# Tuning an antibody Fv against a bacterial DUF4160 protein

The target is a bacterial DUF4160 domain-containing protein, possibly a single domain of it: MPTVAIINGIRVEFYFDEDPPPHFHARYAEFIAQIEIERLVIVKGSLPNPQLRMVQEWASSRREQLRAAWEACASGSNPGRIP

The starting design is an antibody Fv: VH: EVQLVQSGAEVKKPGASVKVSCKASGYTFTHGKIYWVRQAPGQGLEWIGEINANDGDTNFNEKFKSRATLTVDTSTSTAYLELSSLRSEDTAVYYCARRGSRSYWGQGTLVTVSS VL: DIQMTQSPSSLSASVGDRVTITCKASQNVYYFLAWFQQKPGKAPKGLIRSADTLLSGVPSRFSGSGSGTDFTLTISSLQPEDFATYYCQQYESLPWTFGQGTKVEIK

Predicted structure:
């Protein structure tokens, strides 16, 4: 599973061969959440509120990079890191 | 329509190698991974490994890593599993598969290893 | 390796029955759990991914639930075409591992 960022112990991951809507996975300790890129809402799983807010704030200015990572994985390419 | 079509059944002697093909159609072959699973007679499913058709990157079940080779030929949209140093316990149906919004499995290839 | 244990190993049921199959993982697999159906002489067919998401073309009588280590496949009203062996599979951590299977027979 490609990891594109680590944010204060929160691992942001993309998986190959996943269905729309475009989303990423945020993993923190025993928690994992599937977060839709455009709306930045949890669609599966959970995160503690502080970690969810950190991910949402980080992602809110990086939607274009997150869309590119989704499209790279959809085409079988590794997405790289998102600074 | 996505299809995975595998090569025909094989009969091998212990110590030989076998190469099973999996021809993909109905999607962009370099988009995603092909994974390989086997099933011995009357037994469950066992994951062998996977290959990214875009760059050839592989992951293996450690059990098979020393004897299994996974390759792709993008010009023919075909993935290959080669298993060497065959033993009777390698007798199984070998499947190729792909994840997605629908189930994508090849029809299976029976490999029989007998002395 | 993450071990996947299914219960029961086999069951017999009548058309129209509600059938429940469980799958337990030896460690947390979050929601990375798939269910497959296999009929004799055929390749496995995917039913559910992500614990509870039906694949396209799968009848709505199939449903999945659970997270973490405990998962359930339910067939709400068993049909004659549903006799098969069912497998769970985790895909959280390599190597991907399958449960041993649950054979569902029609009485």
């Amino acid at each position: 599973m490609p990891t594109v960022a680590i944010i204060n112990g929160i691992r942001v991951e993309f998986y190959f061969d996943e269905d729309p809507p475009p989303h990423f996975h945020a993993r923190y300790a025993e928690f994992i959440a599937q977060i839709e890129i455009e709306r930045l809402v949890i669609v599966k799983g959970s995160l503690p509120n502080p970690q969810l807010r950190m991910v949402q704030e980080w992602a809110s200015s990086r939607r274009e990079q997150l869309r590119a990572a989704w499209e790279a994985c959809a085409s079988g390419s590794n997405p790289g890191r998102i600074p | 329509e996505v299809q995975l079509v595998q090569s025909g059944a094989e009969v091998k002697k212990p110590g030989a190698s076998v190469k099973v093909s999996c021809k993909a159609s109905g999607y962009t072959f370099t988009h995603g991974k092909i994974y390989w699973v086997r099933q011995a007679p009357g037994q469950g499913l066992e994951w062998i490994g996977e290959i990214n058709a875009n760059d050839g990157d592989t992951n293996f079940n450690e059990k098979f890593k020393s004897r299994a080779t996974l390759t792709v030929d993008t010009s023919t949209s075909t993935a290959y599993l080669e298993l060497s140093s065959l033993r009777s316990e390698d007798t199984a149906v070998y499947y190729c598969a792909r994840r997605g919004s629908r189930s994508y499995w090849g029809q299976g290839t029976l490999v029989t290893v007998s002395s | 390796d993450i071990q996947m244990t299914q219960s029961p190993s086999s069951l017999s049921a009548s058309v129209g029955d509600r059938v429940t199959i469980t799958c337990k993982a030896s460690q947390n697999v979050y929601y990375f759990l798939a269910w497959f159906q296999q009929k004799p002489g055929k390749a496995p067919k995917g039913l559910i991914r992500s614990a509870d998401t039906l694949l396209s073309g799968v009848p709505s009588r199939f449903s999945g639930s659970g997270s973490g280590t405990d998962f359930t496949l339910t067939i709400s009203s068993l049909q004659p075409e549903d006799f098969a062996t069912y497998y769970c599979q985790q895909y959280e951590s390599l190597p991907w591992t399958f449960g041993q299977g649950t054979k569902v027979e029609i009485k």

The site spans strand residues His25, Arg27 and Phe31 to Gln34, loops bearing Tyr15 to Asp19 and Lys44, and a helix end and loop at Ser75 to Asn78. At the outset, VL lies against the strands and Lys44, while VH meets Phe16, Asp17 and the stretch around Gly76.

Binder residues carry the prefix VH or VL, and unprefixed residues belong to the target. Numbering runs sequentially along each chain and follows no antibody scheme. Every structure and every effect on binding here is computed by a model, not measured.

## Round 1: VL T53D

The swap VL T53D, in CDR-L2, is predicted to strengthen binding. VL Thr53 only grazes Lys44, whereas the aspartate forms a salt bridge with it. VL Asp52 already pairs with this lysine, and its positive charge appears able to accommodate another carboxylate. The variant becomes the current lead.

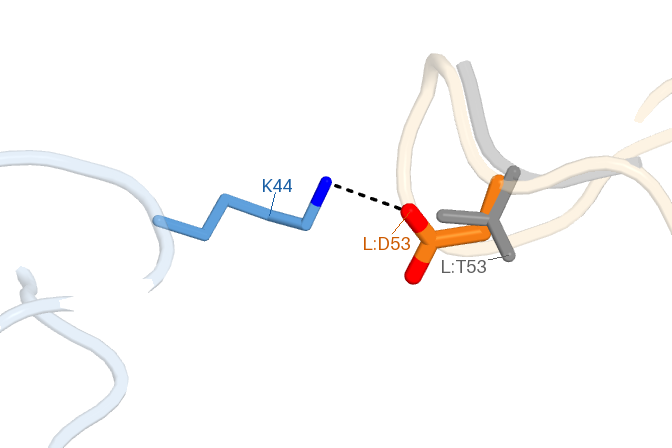
VL T53D beside Lys44, with the old side chain in gray, the new one in orange and target residues in blue. The close-ups each come from a single predicted structure, whose polar contacts are dashed; the description keeps to bonds found in a majority of the models.

## Round 2: VH N54S

With VH N54S, in CDR-H2, the modelled interface deteriorates. The asparagine rests against Gly76, and the shorter serine instead hydrogen-bonds to that residue's backbone. Across the site, VL Phe32 picks up Met1 but loses His25. The new bond may not repay the lost packing, and the current lead stands.

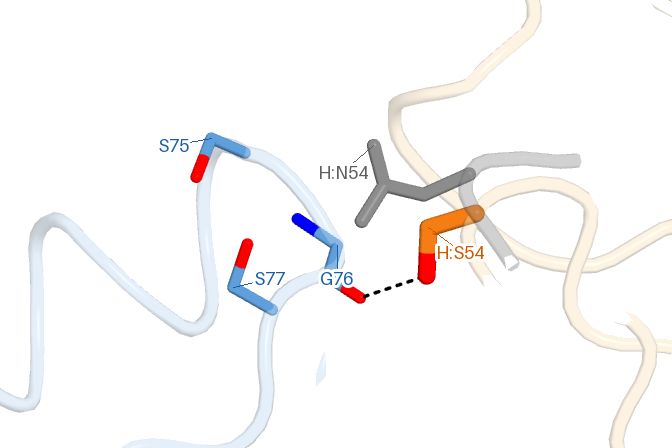
VH N54S with Ser75, Gly76 and Ser77.

## Round 3: VL Y30D

VL Y30D, in CDR-L1, comes out far behind in the prediction. The tyrosine lies across Glu30, Phe31 and Ile32 and hydrogen-bonds to the backbone of Ala29. With aspartate, the model cannot place the binder reliably, so no new contacts can be described. Removing a broad ring and bringing negative charge near Glu30 could both be costly. The swap is dropped.

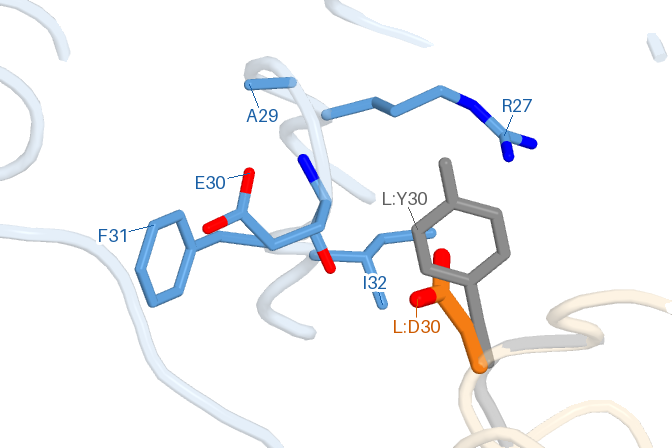
VL Y30D, laid onto the earlier design's pose, with Arg27, Ala29, Glu30, Phe31 and Ile32.

## Round 4: VH H31K, VH K33R and VL S50M

Together, VH H31K and VH K33R in CDR-H1 and VL S50M in CDR-L2 are predicted to strengthen binding. VH Lys31 sits against Ser75, as the histidine did. VH Arg33 keeps the lysine's contact with Phe16 and also reaches Gly76, packing against it and hydrogen-bonding to its backbone. VL Met50 retains the serine's packing and backbone hydrogen bond with Lys44 while extending to Tyr15 and His25, rings that suit a flexible, nonpolar side chain.

Other residues adjust. VH Gly32 gains a main-chain hydrogen bond with Ser75, VH Tyr35 bonds to Asp17, and VH Asn52 to Ser77, while VH Asn54 loses touch with Gly76 and VL Tyr31 with Gly45. No single swap can take the credit, and all three pass into the current lead.

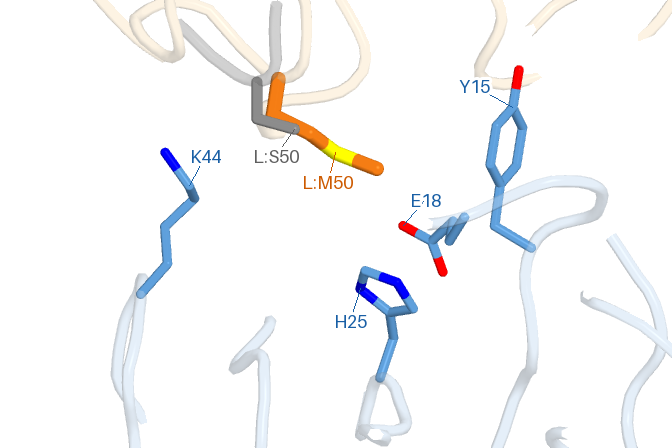
VL S50M with Tyr15, Glu18, His25 and Lys44.

## Round 5: VL Y30M

VL Y30M is predicted to weaken binding. Methionine still touches Glu30 and Ile32, but gives up the tyrosine's packing against Arg27 and Phe31 and its hydrogen bond to the Ala29 backbone. Taken with round 3, this suggests that nonpolar bulk alone is not enough, and that the flat ring and its hydroxyl suit this surface. VL Tyr30 stays.

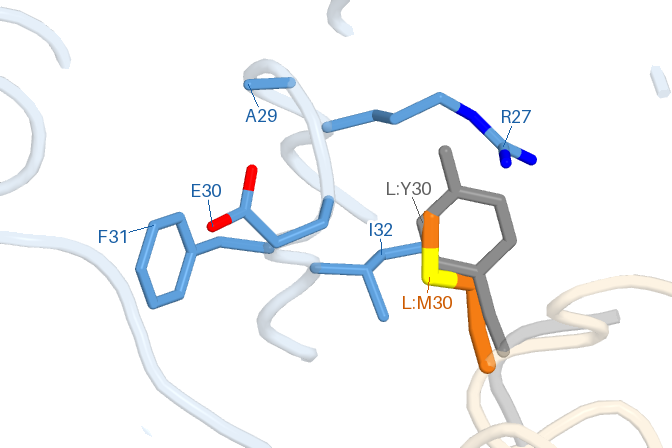
VL Y30M with Arg27, Ala29, Glu30, Phe31 and Ile32.

## Round 6: VL Y91Q

With VL Y91Q, in CDR-L3, the modelled interface improves. The old ring simply leans on Tyr15, whereas the glutamine hydrogen-bonds to it through both side chain and backbone. VL Tyr31 also gains contact with Ala33. A slimmer, polar residue probably serves the hydroxyl of Tyr15 better than another ring does. The swap joins the current lead.

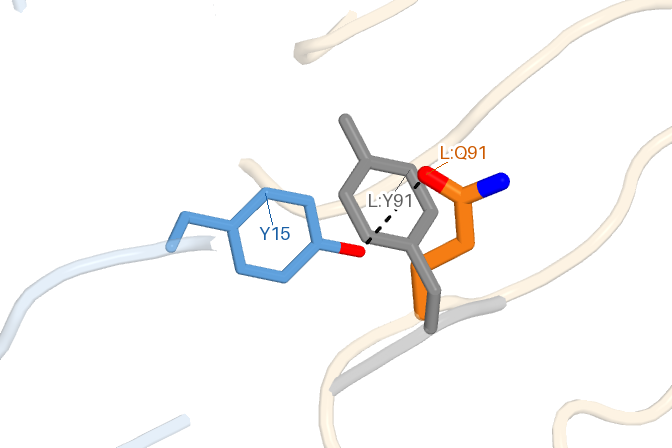
VL Y91Q beside Tyr15.

## Round 7: VL R49K

The framework swap VL R49K comes out ahead in the prediction. Lysine preserves the arginine's salt bridge with Asp19 but not its hydrogen bond to the Asp17 backbone, and neighbouring VL Met50 loses contact with Glu18 and His25. These losses do not explain the gain. The variant becomes the current lead.

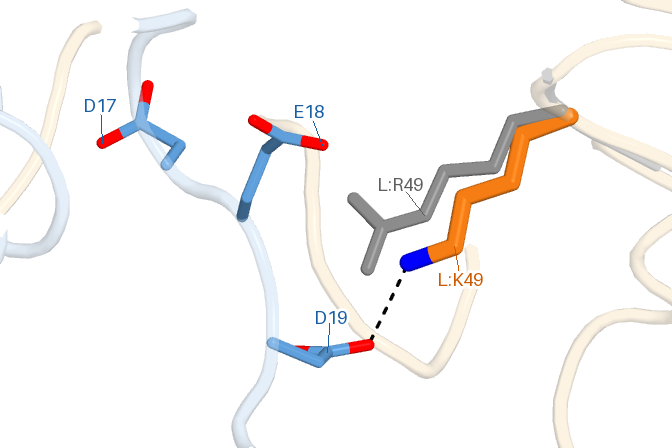
VL R49K with Asp17, Glu18 and Asp19.

## Round 8: VL E92L

VL E92L, in CDR-L3, leaves predicted binding about the same. The glutamate's salt bridge with Arg27 disappears, and leucine only brushes Met1 and Arg27. Meanwhile, VH Tyr35 gains a hydrogen bond to Asp17 and VH Arg99 one to Tyr15. Either these offset the loss or the bridge contributes little. The current lead keeps VL Glu92.

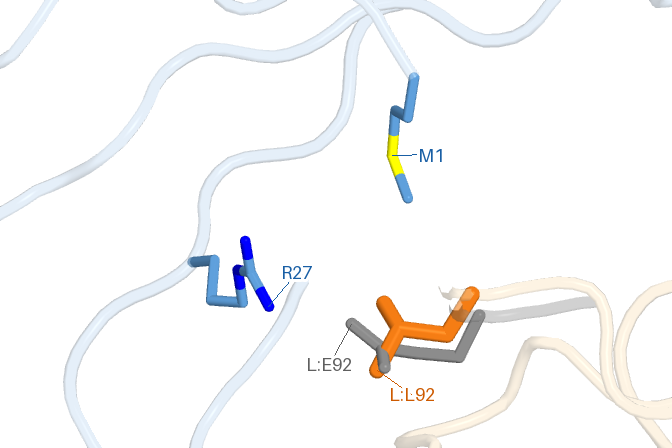
VL E92L with Met1 and Arg27.

## Round 9: VH R99H

VH R99H, in CDR-H3, is predicted to weaken binding. The arginine forms a salt bridge with Asp17, while histidine, shorter and mostly uncharged, merely rests against it. VH Tyr35 bonds to Asp17 and VL Met50 regains His25, but these apparently cannot replace the charge pairing. VH Arg99 is retained.

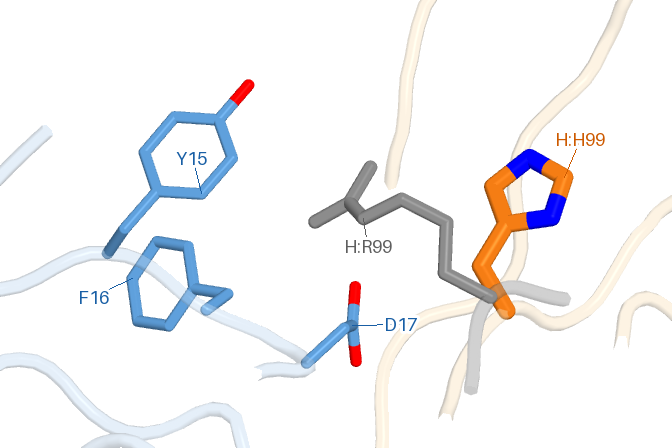
VH R99H with Tyr15, Phe16 and Asp17.

## Round 10: VH K31R

After VH K31R, the modelled interface is essentially level with the current lead. Arginine keeps the lysine's contact with Ser75 and adds a salt bridge to Glu71. A charge pair at the rim may earn little because water competes for both partners. The swap is not carried forward.

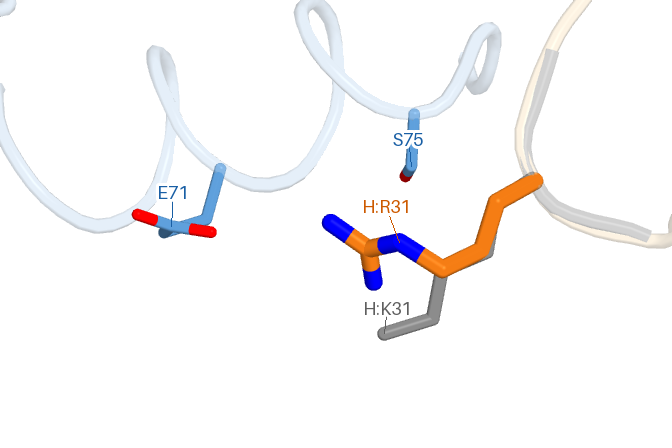
VH K31R with Glu71 and Ser75.

## Round 11: VH S101H

VH S101H, in CDR-H3, makes no appreciable difference to predicted binding. Both residues hydrogen-bond to Asp19 through their backbone, and histidine adds some packing against it. A main-chain bond needs no particular side chain, which may explain the tolerance. VH Ser101 remains.

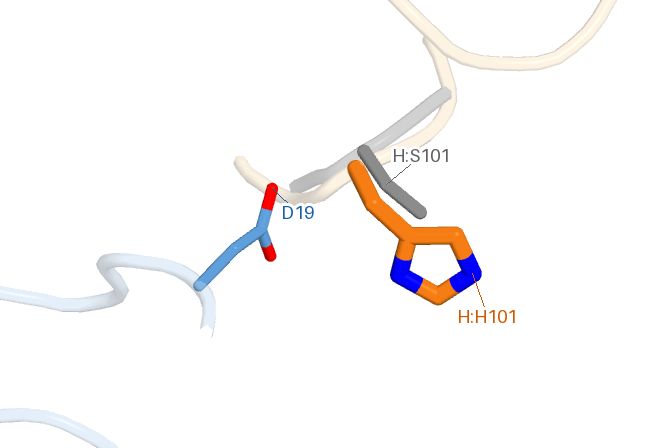
VH S101H beside Asp19.

## Round 12: VH A53P

VH A53P, in CDR-H2, comes out roughly even in the prediction. Neither alanine nor proline makes lasting contact with the target. Proline restricts the backbone, but any stiffening brings no evident benefit, and the current lead is unchanged.

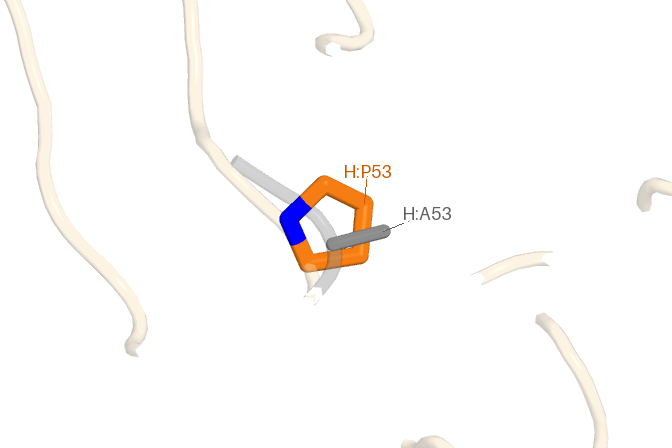
VH A53P, with no target residue near enough to be drawn.

## Round 13: VH G100S

Predicted binding holds steady with VH G100S, in CDR-H3. Glycine skims Asp17 and Asp19, and serine skims only Asp17, while adjacent VH Arg99 gains a hydrogen bond to the Phe16 backbone. The loop seems to have room for a small side chain without profiting from it. VH Gly100 is kept.

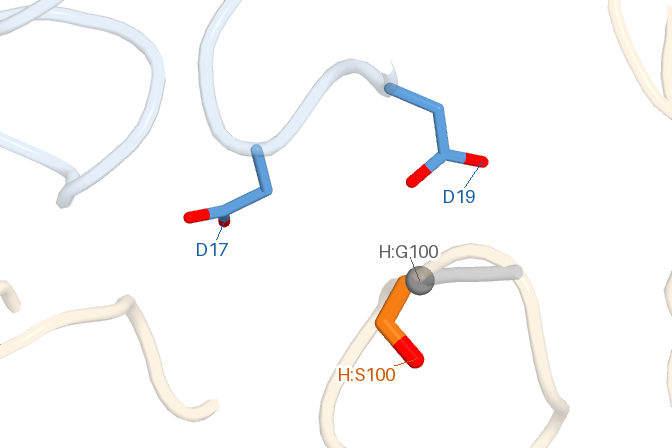
VH G100S with Asp17 and Asp19.

## Round 14: VL F32V

With VL F32V, in CDR-L1, the modelled interface deteriorates. Phenylalanine nestles among Met1, Tyr15, His25 and Ile32, whereas valine reaches only Tyr15. VL Gln91 also loses its backbone hydrogen bond to Tyr15. Valine is hydrophobic too, but probably too small to fill the space. The swap is discarded.

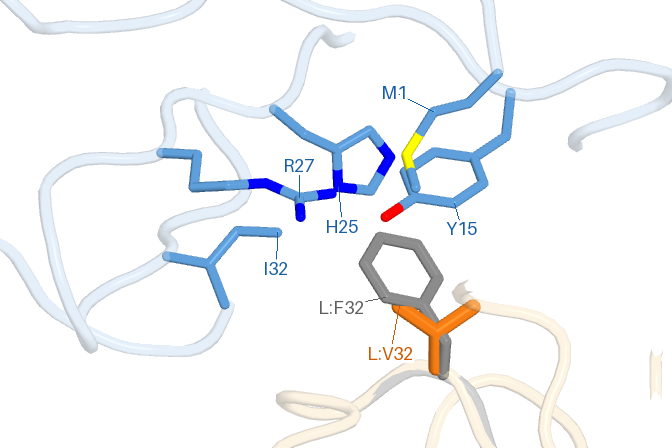
VL F32V with Met1, Tyr15, His25, Arg27 and Ile32.

## Round 15: VH D57I

VH D57I, in CDR-H2, comes out behind in the prediction. The aspartate hydrogen-bonds to Asn78, while isoleucine has no polar side-chain group and makes no stable contact. VH Gly32 also loses its bond with Ser75, and VH Arg33 lets go of Gly76, although VH Asn54 regains Gly76 and VL Tyr31 regains Gly45. The aspartate may therefore help seat VH along this whole stretch, and it stays.

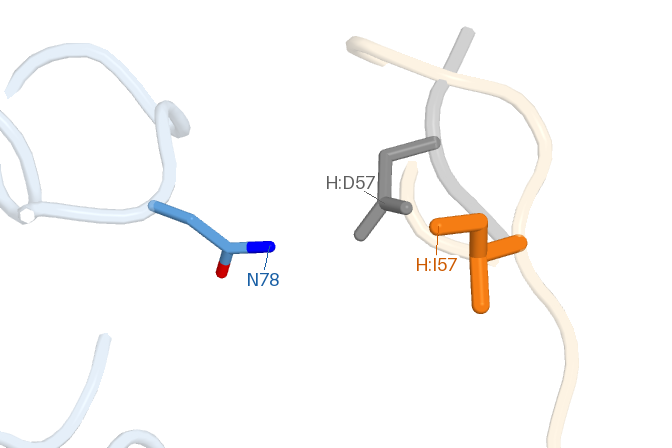
VH D57I beside Asn78.

## The resulting design

The best design is the lead from round 7, carrying VH H31K and K33R with VL R49K, S50M, T53D and Y91Q. It comes out far ahead of the start in the prediction, and its interface is modelled with confidence.

Its sequence is: VH: EVQLVQSGAEVKKPGASVKVSCKASGYTFTKGRIYWVRQAPGQGLEWIGEINANDGDTNFNEKFKSRATLTVDTSTSTAYLELSSLRSEDTAVYYCARRGSRSYWGQGTLVTVSS VL: DIQMTQSPSSLSASVGDRVTITCKASQNVYYFLAWFQQKPGKAPKGLIKMADDLLSGVPSRFSGSGSGTDFTLTISSLQPEDFATYYCQQQESLPWTFGQGTKVEIK

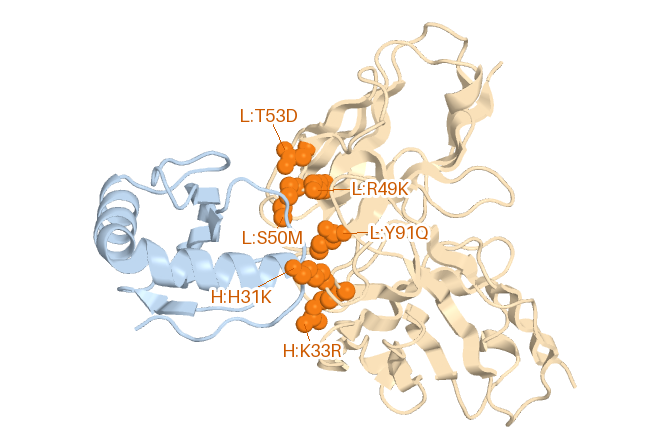
The whole final complex, with the target in pale blue, the binder in pale orange and side chains that differ from the start as orange spheres.

## What this target wants

The predictions favor large aromatic side chains in CDR-L1. VL Tyr30 covers Arg27 and Glu30 to Ile32 while bonding to Ala29, and VL Phe32 fills the space by Tyr15 and His25. Between them, VL Tyr31 bonds to His25 and Gln34, though it is never varied. Beside Tyr15, polar VL Gln91 is preferred to tyrosine.

Around these rings, the model favors complementary charges: VL Asp52 and Asp53 at Lys44, VH Arg99 at Asp17, and VL Lys49, in preference to arginine, at Asp19. Ser75 to Asn78 suits hydrogen-bonding partners such as VH Asn52 and Asp57. VH Lys31, VH Arg33 and VL Met50 are supported only as a set.

The predictions argue against replacing the ring at VL 30, above all with aspartate, and against shrinking VL 32 or VH 54, losing the charge at VH 99, or making VH 57 hydrophobic. The single swaps at VH 31, 53, 100 and 101 and VL 92 change little, so even a salt bridge gained or lost need not shift predicted binding.